Nanobody variants against a Tetragenococcus GCN5 family N-acetyltransferase

Target, a GCN5 family N-acetyltransferase from Tetragenococcus: MQTKIKKFSELTLHQYHYLMANRVAVFVVEQACPYQEIDAIDMQAYHFWLEDEQANLLAYARVYSEEHLVHFGRVLVKKKERGKGLGKELVRQIIEWIQVYFPGGKNAY

Starting nanobody (numbered sequentially, not by an antibody scheme): QLQLVESGGGLVQAGGSMRLSCAASRNIRDYIVGWHRQAPGKQRELVAKIYGTRANYADSVKGRFTISRDNTKNTVYLQMNSLKVEDTAVYYCAAVSDSDPQIYWGQGTQVTVSS

This is the structural model for those sequences.
């Protein structure tokens, strides 16, 4: 299992398409929530995801800073992979990353 | 791509001192480098981090540990003084930068503090 962390500008077009397709499949299609899924936050965010050894997506989230706070959202675990603690593991890794990357160890929301 | 190798761990008596090194495979001038530790059965926790000359510490180690860097050697140090049995853990270094937000981890070095 491998963690990928990329800024928006570091995503290839293929990676961006792949991540957004998975977010739409979960949040719009599966959860039937008619909200604006893809928004401008994606362009300032760090995109975190877990991959298996075959580069299949296991879990995803985005992380961004706003008003001196660090937020994360769009947390998903692929339907097939749920119940295995992958969401908790991804959040744990995000918190570790935030503690190193951001000054003063900002709180995550 | 970036490789980190920790060294300097071992056995030390309580109240003693030890210095850990984190050697990087390339220039880390623009990286934030952190020392983390993981005791058996516990989650890994940040101990200290450094960016440029600015350092931050966990409350549990303030006044006892000092993080420093030598950019000419691509190395970050953790000086650990007044060691306690509770400091016993595997110590890992980690690195991340704004231009390379991927976090890189070393394989760790064992520190054992005996009473």
């Amino acid at each position: 299992m491998q963690t990928k962390i990329k800024k928006f500008s570091e995503l290839t077009l293929h990676q961006y398409h792949y991540l957004m397709a998975n977010r739409v499949a979960v949040f719009v299609v599966e959860q039937a929530c008619p909200y604006q899924e893809i928004d401008a936050i994606d362009m300032q965010a760090y995109h975190f995801w877990l991959e298996d050894e075959q580069a299949n997506l296991l879990a995803y989230a985005r992380v961004y800073s706003e008003e001196h706070l660090v937020h994360f959202g769009r947390v998903l675990v692929k339907k097939k992979e749920r119940g295995k603690g992958l969401g908790k593991e991804l959040v744990r890794q995000i918190i570790e990353w935030i503690q190193v990357y951001f000054p003063g160890g900002k709180n995550a929301y | 791509q970036l490789q980190l190798v920790e060294s300097g761990g071992g056995l030390v008596q309580a109240g003693g001192s030890m210095r850990l090194s984190c050697a990087a495979s390339r220039n880390i001038r623009d990286y934030i480098v952190g020392w983390h530790r993981q005791a058996p059965g516990k989650q890994r926790e940040l101990v200290a981090k450094i960016y440029g000359t600015r350092a931050n510490y966990a409350d549990s180690v303030k006044g006892r540990f000092t993080i420093s860097r030598d950019n000419t050697k691509n190395t970050v140090y953790l000086q650990m003084n007044s060691l306690k049995v509770e400091d016993t853990a595997v110590y890992y270094c980690a690195a991340v930068s704004d231009s390379d937000p991927q976090i890189y981890w070393g394989q760790g070095t064992q520190v054992t503090v005996s009473s």

All structures and binding outcomes here were predicted by computation, and none was measured.

D98N+I103P seemed to diminish predicted affinity sharply relative to the starting nanobody, the initial reference. In CDR3, D98 had made a salt bridge and a backbone hydrogen bond with target K7 and a hydrogen bond to target Y101, while I103 had rested against target I5 and W97. The variant had no reliable pose, and the two effects could not be separated.

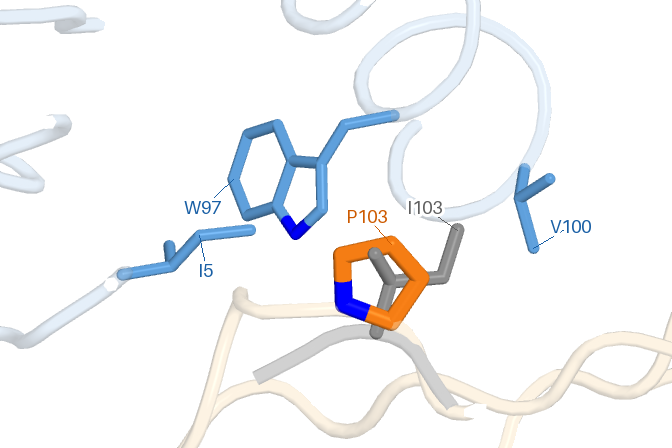
I103P overlaid on the reference pose near target I5, W97 and V100, with the old side chain gray, the new one orange and target residues blue. In every panel, a dashed line is a polar contact in that particular model; the text counts only contacts that most of the models share.

With I103V alone, predicted binding suffered. Valine is one carbon shorter than isoleucine and may have covered target I5 and W97 less well, although the pose was too uncertain to confirm this.

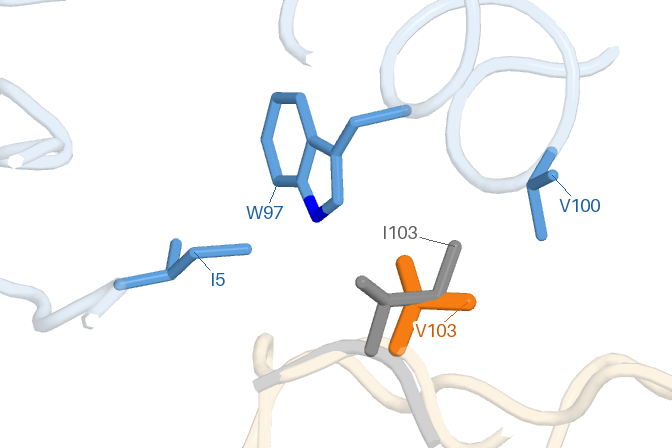
I103V beside target I5, W97 and V100.

P101L made modelled binding stronger and became the reference. The CDR3 proline had touched target I5, K6, E10 and Y46. Leucine gave up E10, kept the others and the backbone hydrogen bond to target W97, and added packing against target W97 and Y101. Reaching these aromatic rings with a larger nonpolar side chain probably explained the gain. Nearby, binder I103 traded target I5 for V100, binder V96 lost target W97, and binder Q102 lost its hydrogen bond to target I5.

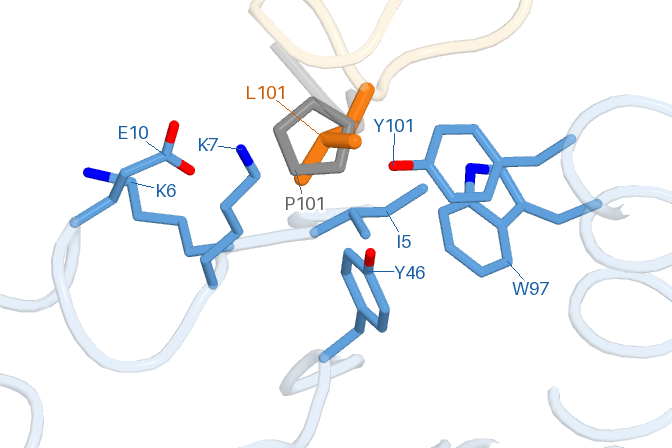
P101L among target I5, K6, E10, Y46, W97 and Y101.

Upon D98S, the complex was predicted to form far less readily, and no dependable pose emerged. Serine is short and uncharged, and presumably could not replace what aspartate had offered target K7 and Y101.

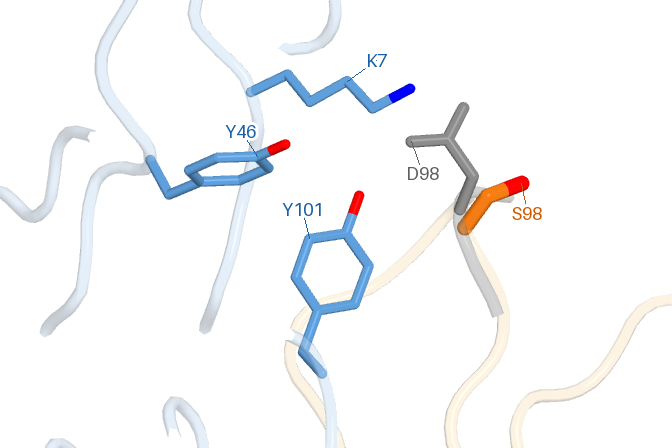
D98S overlaid on the reference pose near target K7, Y46 and Y101.

I103F appeared to cut predicted affinity severely. Isoleucine had lain against W97 and V100 on a target helix. The variant could not be placed with confidence, which suggested that a rigid aromatic ring fitted that space poorly.

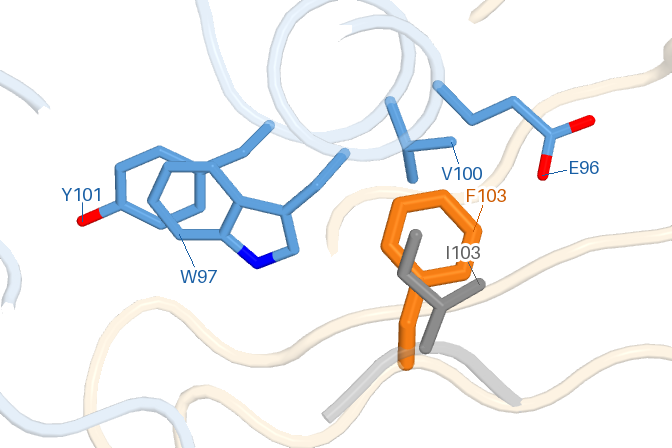
I103F overlaid on the reference pose near target E96, W97, V100 and Y101.

With N56E, computed binding improved, and the mutation joined P101L in the reference. This CDR2 asparagine had made no lasting contact. Glutamate lay against target P103 and hydrogen-bonded to the backbone of target G104, so its extra length probably brought that loop within reach.

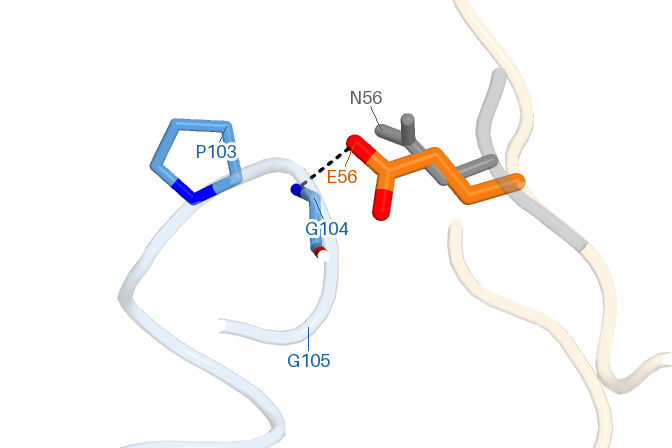
N56E beside target P103, G104 and G105.

K49S made predicted binding much weaker and left no trustworthy pose. The CDR2 lysine had hydrogen-bonded to the backbone of target Q99, V100 and F102 and leaned on V100. A lysine amine suits the exposed carbonyls at the end of a helix, and serine likely lacked both the reach and the charge to substitute.

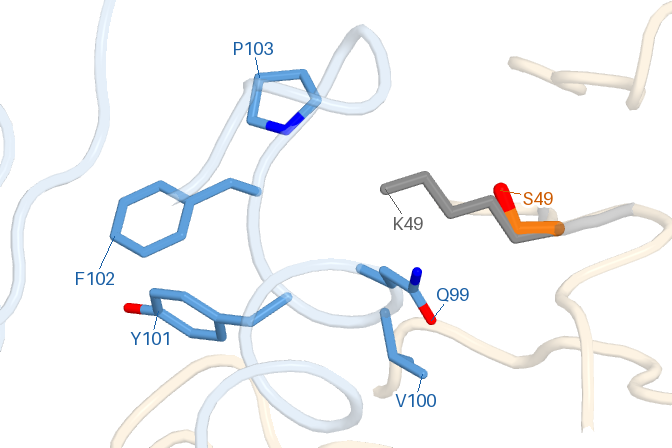
K49S overlaid on the reference pose near target Q99, V100 and F102.

Upon A55P, the modelled complex formed about as readily, and the reference stayed. Neither residue at this CDR2 position held a steady contact. Binder I32 and K49 stopped packing against target V100, as did binder L46 against target Q99, with no evident cost.

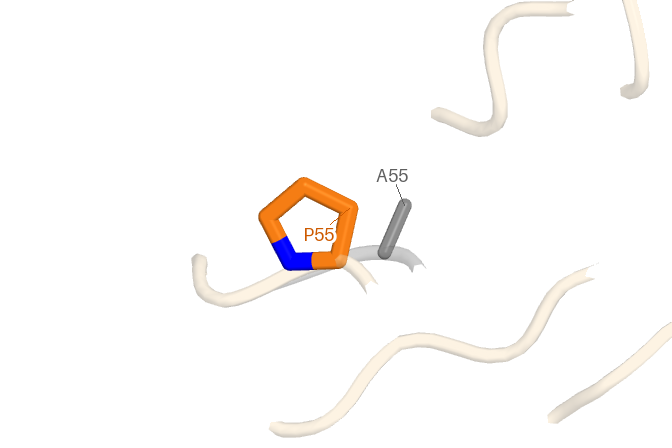
A55P, with no target residue near enough to draw.

D98Q+I103L seemed to enhance predicted affinity greatly, and both mutations entered the reference. By then binder D98 had hydrogen bonds to target K7 and Y101 but no salt bridge, and glutamine replaced these with packing against Y101. Binder L103 kept isoleucine's contacts with target W97 and V100 and added E96. Neither mutation could be credited alone. Still, position 98 evidently did not require a charge in this setting, so serine may simply have been too small. Leucine, which branches farther from the backbone than isoleucine, may have followed the helix surface better.

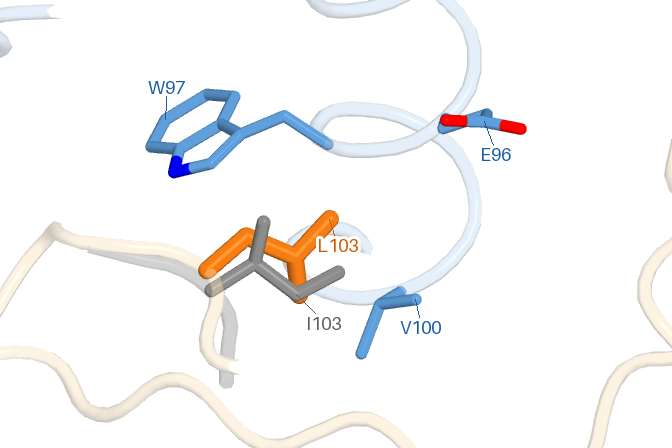
I103L beside target E96, W97 and V100.

As for E56Y, predicted binding was essentially unaffected, and glutamate was retained. Tyrosine exchanged the hydrogen bond to target G104 for packing against target G104 and G105. Binder H36 gained a hydrogen bond to target Q99 and binder K49 gained contacts with target G104, while binder L101 lost its packing against target W97. These changes may have cancelled out.

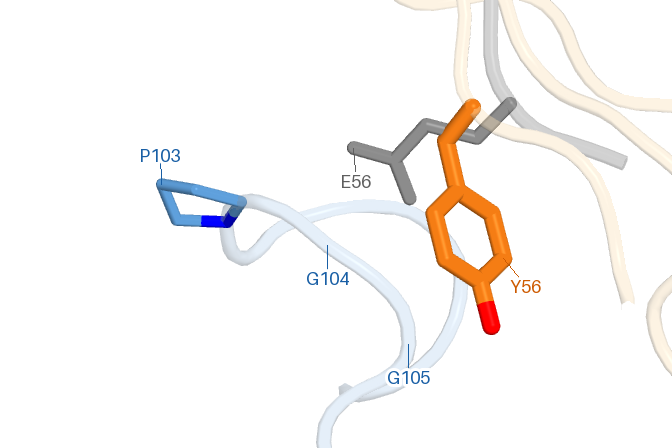
E56Y beside target P103, G104 and G105.

Q102M made computed binding far weaker. The CDR3 glutamine had hydrogen-bonded to the backbone of target T3 and rested on I5 in the same strand. Methionine instead lay against target K7, E10 and Y46. It has no amide, and the new packing apparently could not make up for losing a polar anchor on the strand.

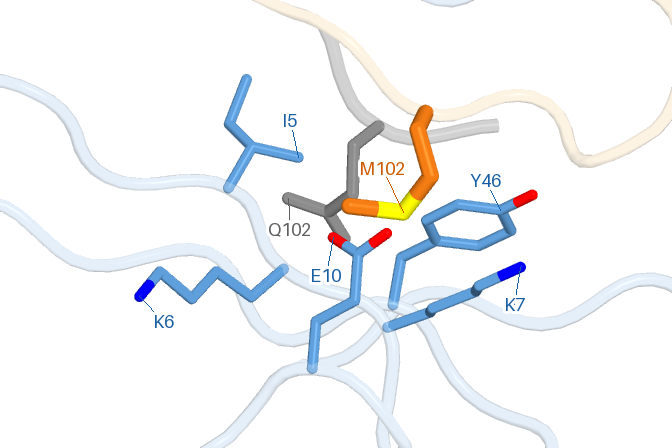
Q102M near target I5, K7, E10 and Y46, with the reference binder overlaid on the new pose.

Upon I32F+L101D, the complex was predicted to form much less readily, with no credible pose. In CDR1, I32 had contacted target V100 and Y101, while binder L101 had nestled among target I5, K6, K7, Y46, W97 and Y101. Burying a charge among those rings was a plausible cause, as was crowding by phenylalanine, but neither was isolated.

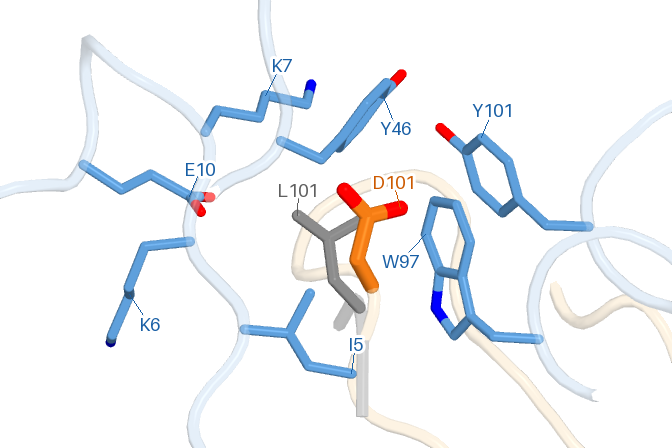
L101D overlaid on the reference pose among target I5, K6, K7, Y46, W97 and Y101.

S99G seemed to leave predicted affinity intact and was not carried forward. The CDR3 serine had only grazed target E10, so little was at stake when glycine made no steady contact. Binder L101 again lost its packing against target W97 without a clear penalty.

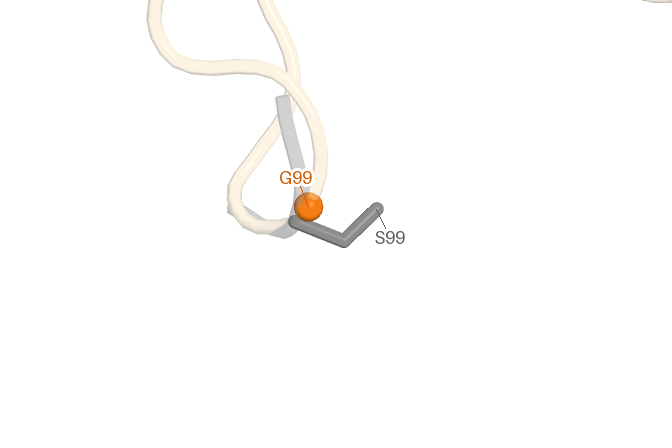
S99G, with no target residue within drawing range.

With V96I, modelled binding suffered. Both side chains at this CDR3 position met target W97, V100 and Y101, so the contacts did not explain the decline. The added carbon may have strained an already snug fit.

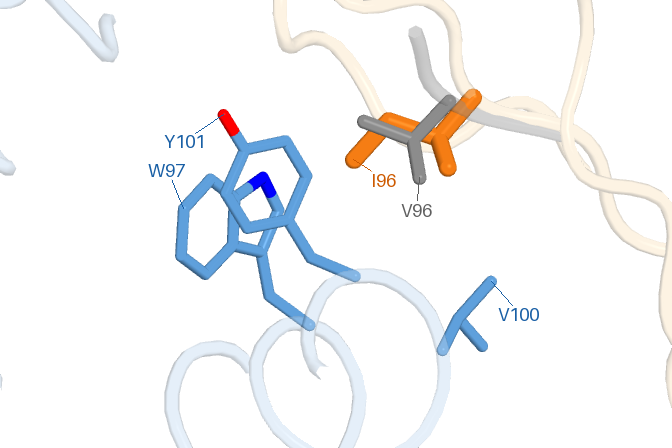
V96I beside target W97, V100 and Y101.

R54N made no real difference to predicted binding, and the reference stood. Neither side chain at this CDR2 position engaged the target steadily, and the loss of packing between binder L101 and target W97 was tolerated once more.

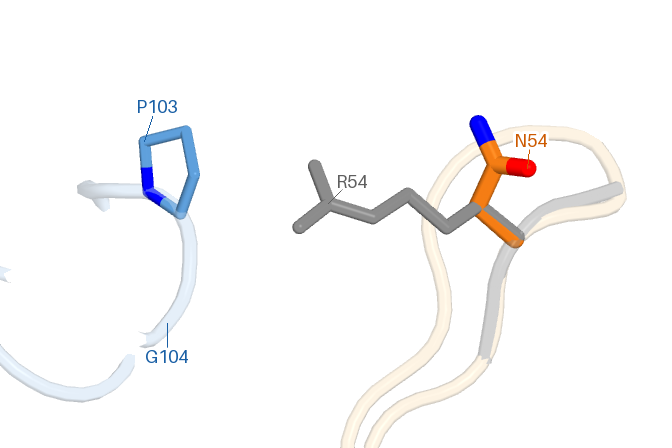
R54N near target P103 and G104.

Upon V96P+Q102T, the complex was expected to form far less readily, and its pose was unresolved. The pair replaced both the valine facing target W97, V100 and Y101 and the glutamine reaching target T3 and I5. Proline may have distorted the CDR3 backbone, and threonine may have fallen short of the strand, but their shares were unknown.

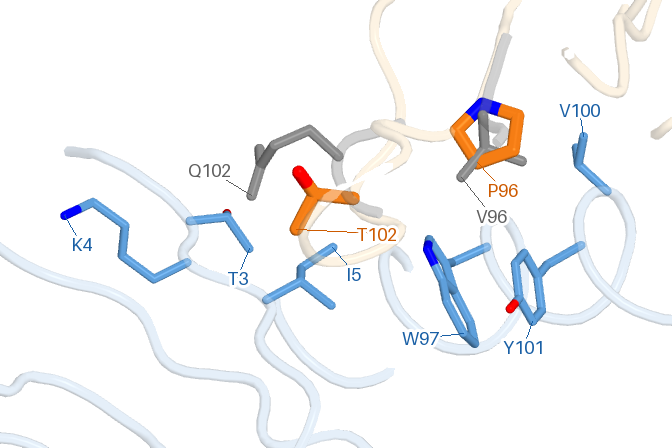
V96P+Q102T overlaid on the reference pose near target T3, I5, W97, V100 and Y101.

The best variant overall carried N56E+D98Q+P101L+I103L. It had a confidently modelled interface and ranked far above the start in predicted binding.

Its sequence: QLQLVESGGGLVQAGGSMRLSCAASRNIRDYIVGWHRQAPGKQRELVAKIYGTRAEYADSVKGRFTISRDNTKNTVYLQMNSLKVEDTAVYYCAAVSQSDLQLYWGQGTQVTVSS

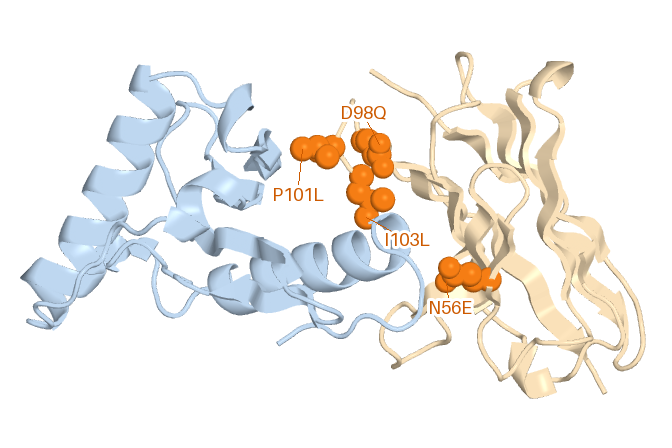
The whole final complex, with the target pale blue, the binder pale orange and the side chains of N56E+D98Q+P101L+I103L as orange spheres.

The predictions favored a binder that covered target W97, V100 and Y101 with closely sized aliphatic side chains: valine at binder position 96 and leucine at 101, together with leucine at 103 and glutamine at 98, which were tested only as a pair. Around this patch they favored long polar side chains that reached the target backbone, namely binder K49 at the helix end and binder Q102 at the strand. At binder position 56, either glutamate or tyrosine served to reach the loop around target G104. Binder I32 also lay on the nonpolar patch, and in the framework R44 formed a salt bridge with target E96, W105 rested on that same residue and L46 met target Q99, though none of these four was varied alone.

The predictions disfavored serine at binder positions 49 and 98, methionine at 102, isoleucine at 96, and both the smaller valine and the bulkier phenylalanine at 103. Pairs containing proline at 96 or 103, or aspartate at 101, also fared poorly. The mutations at binder positions 54, 55 and 99, which had little or no contact with the target, brought neither gain nor loss.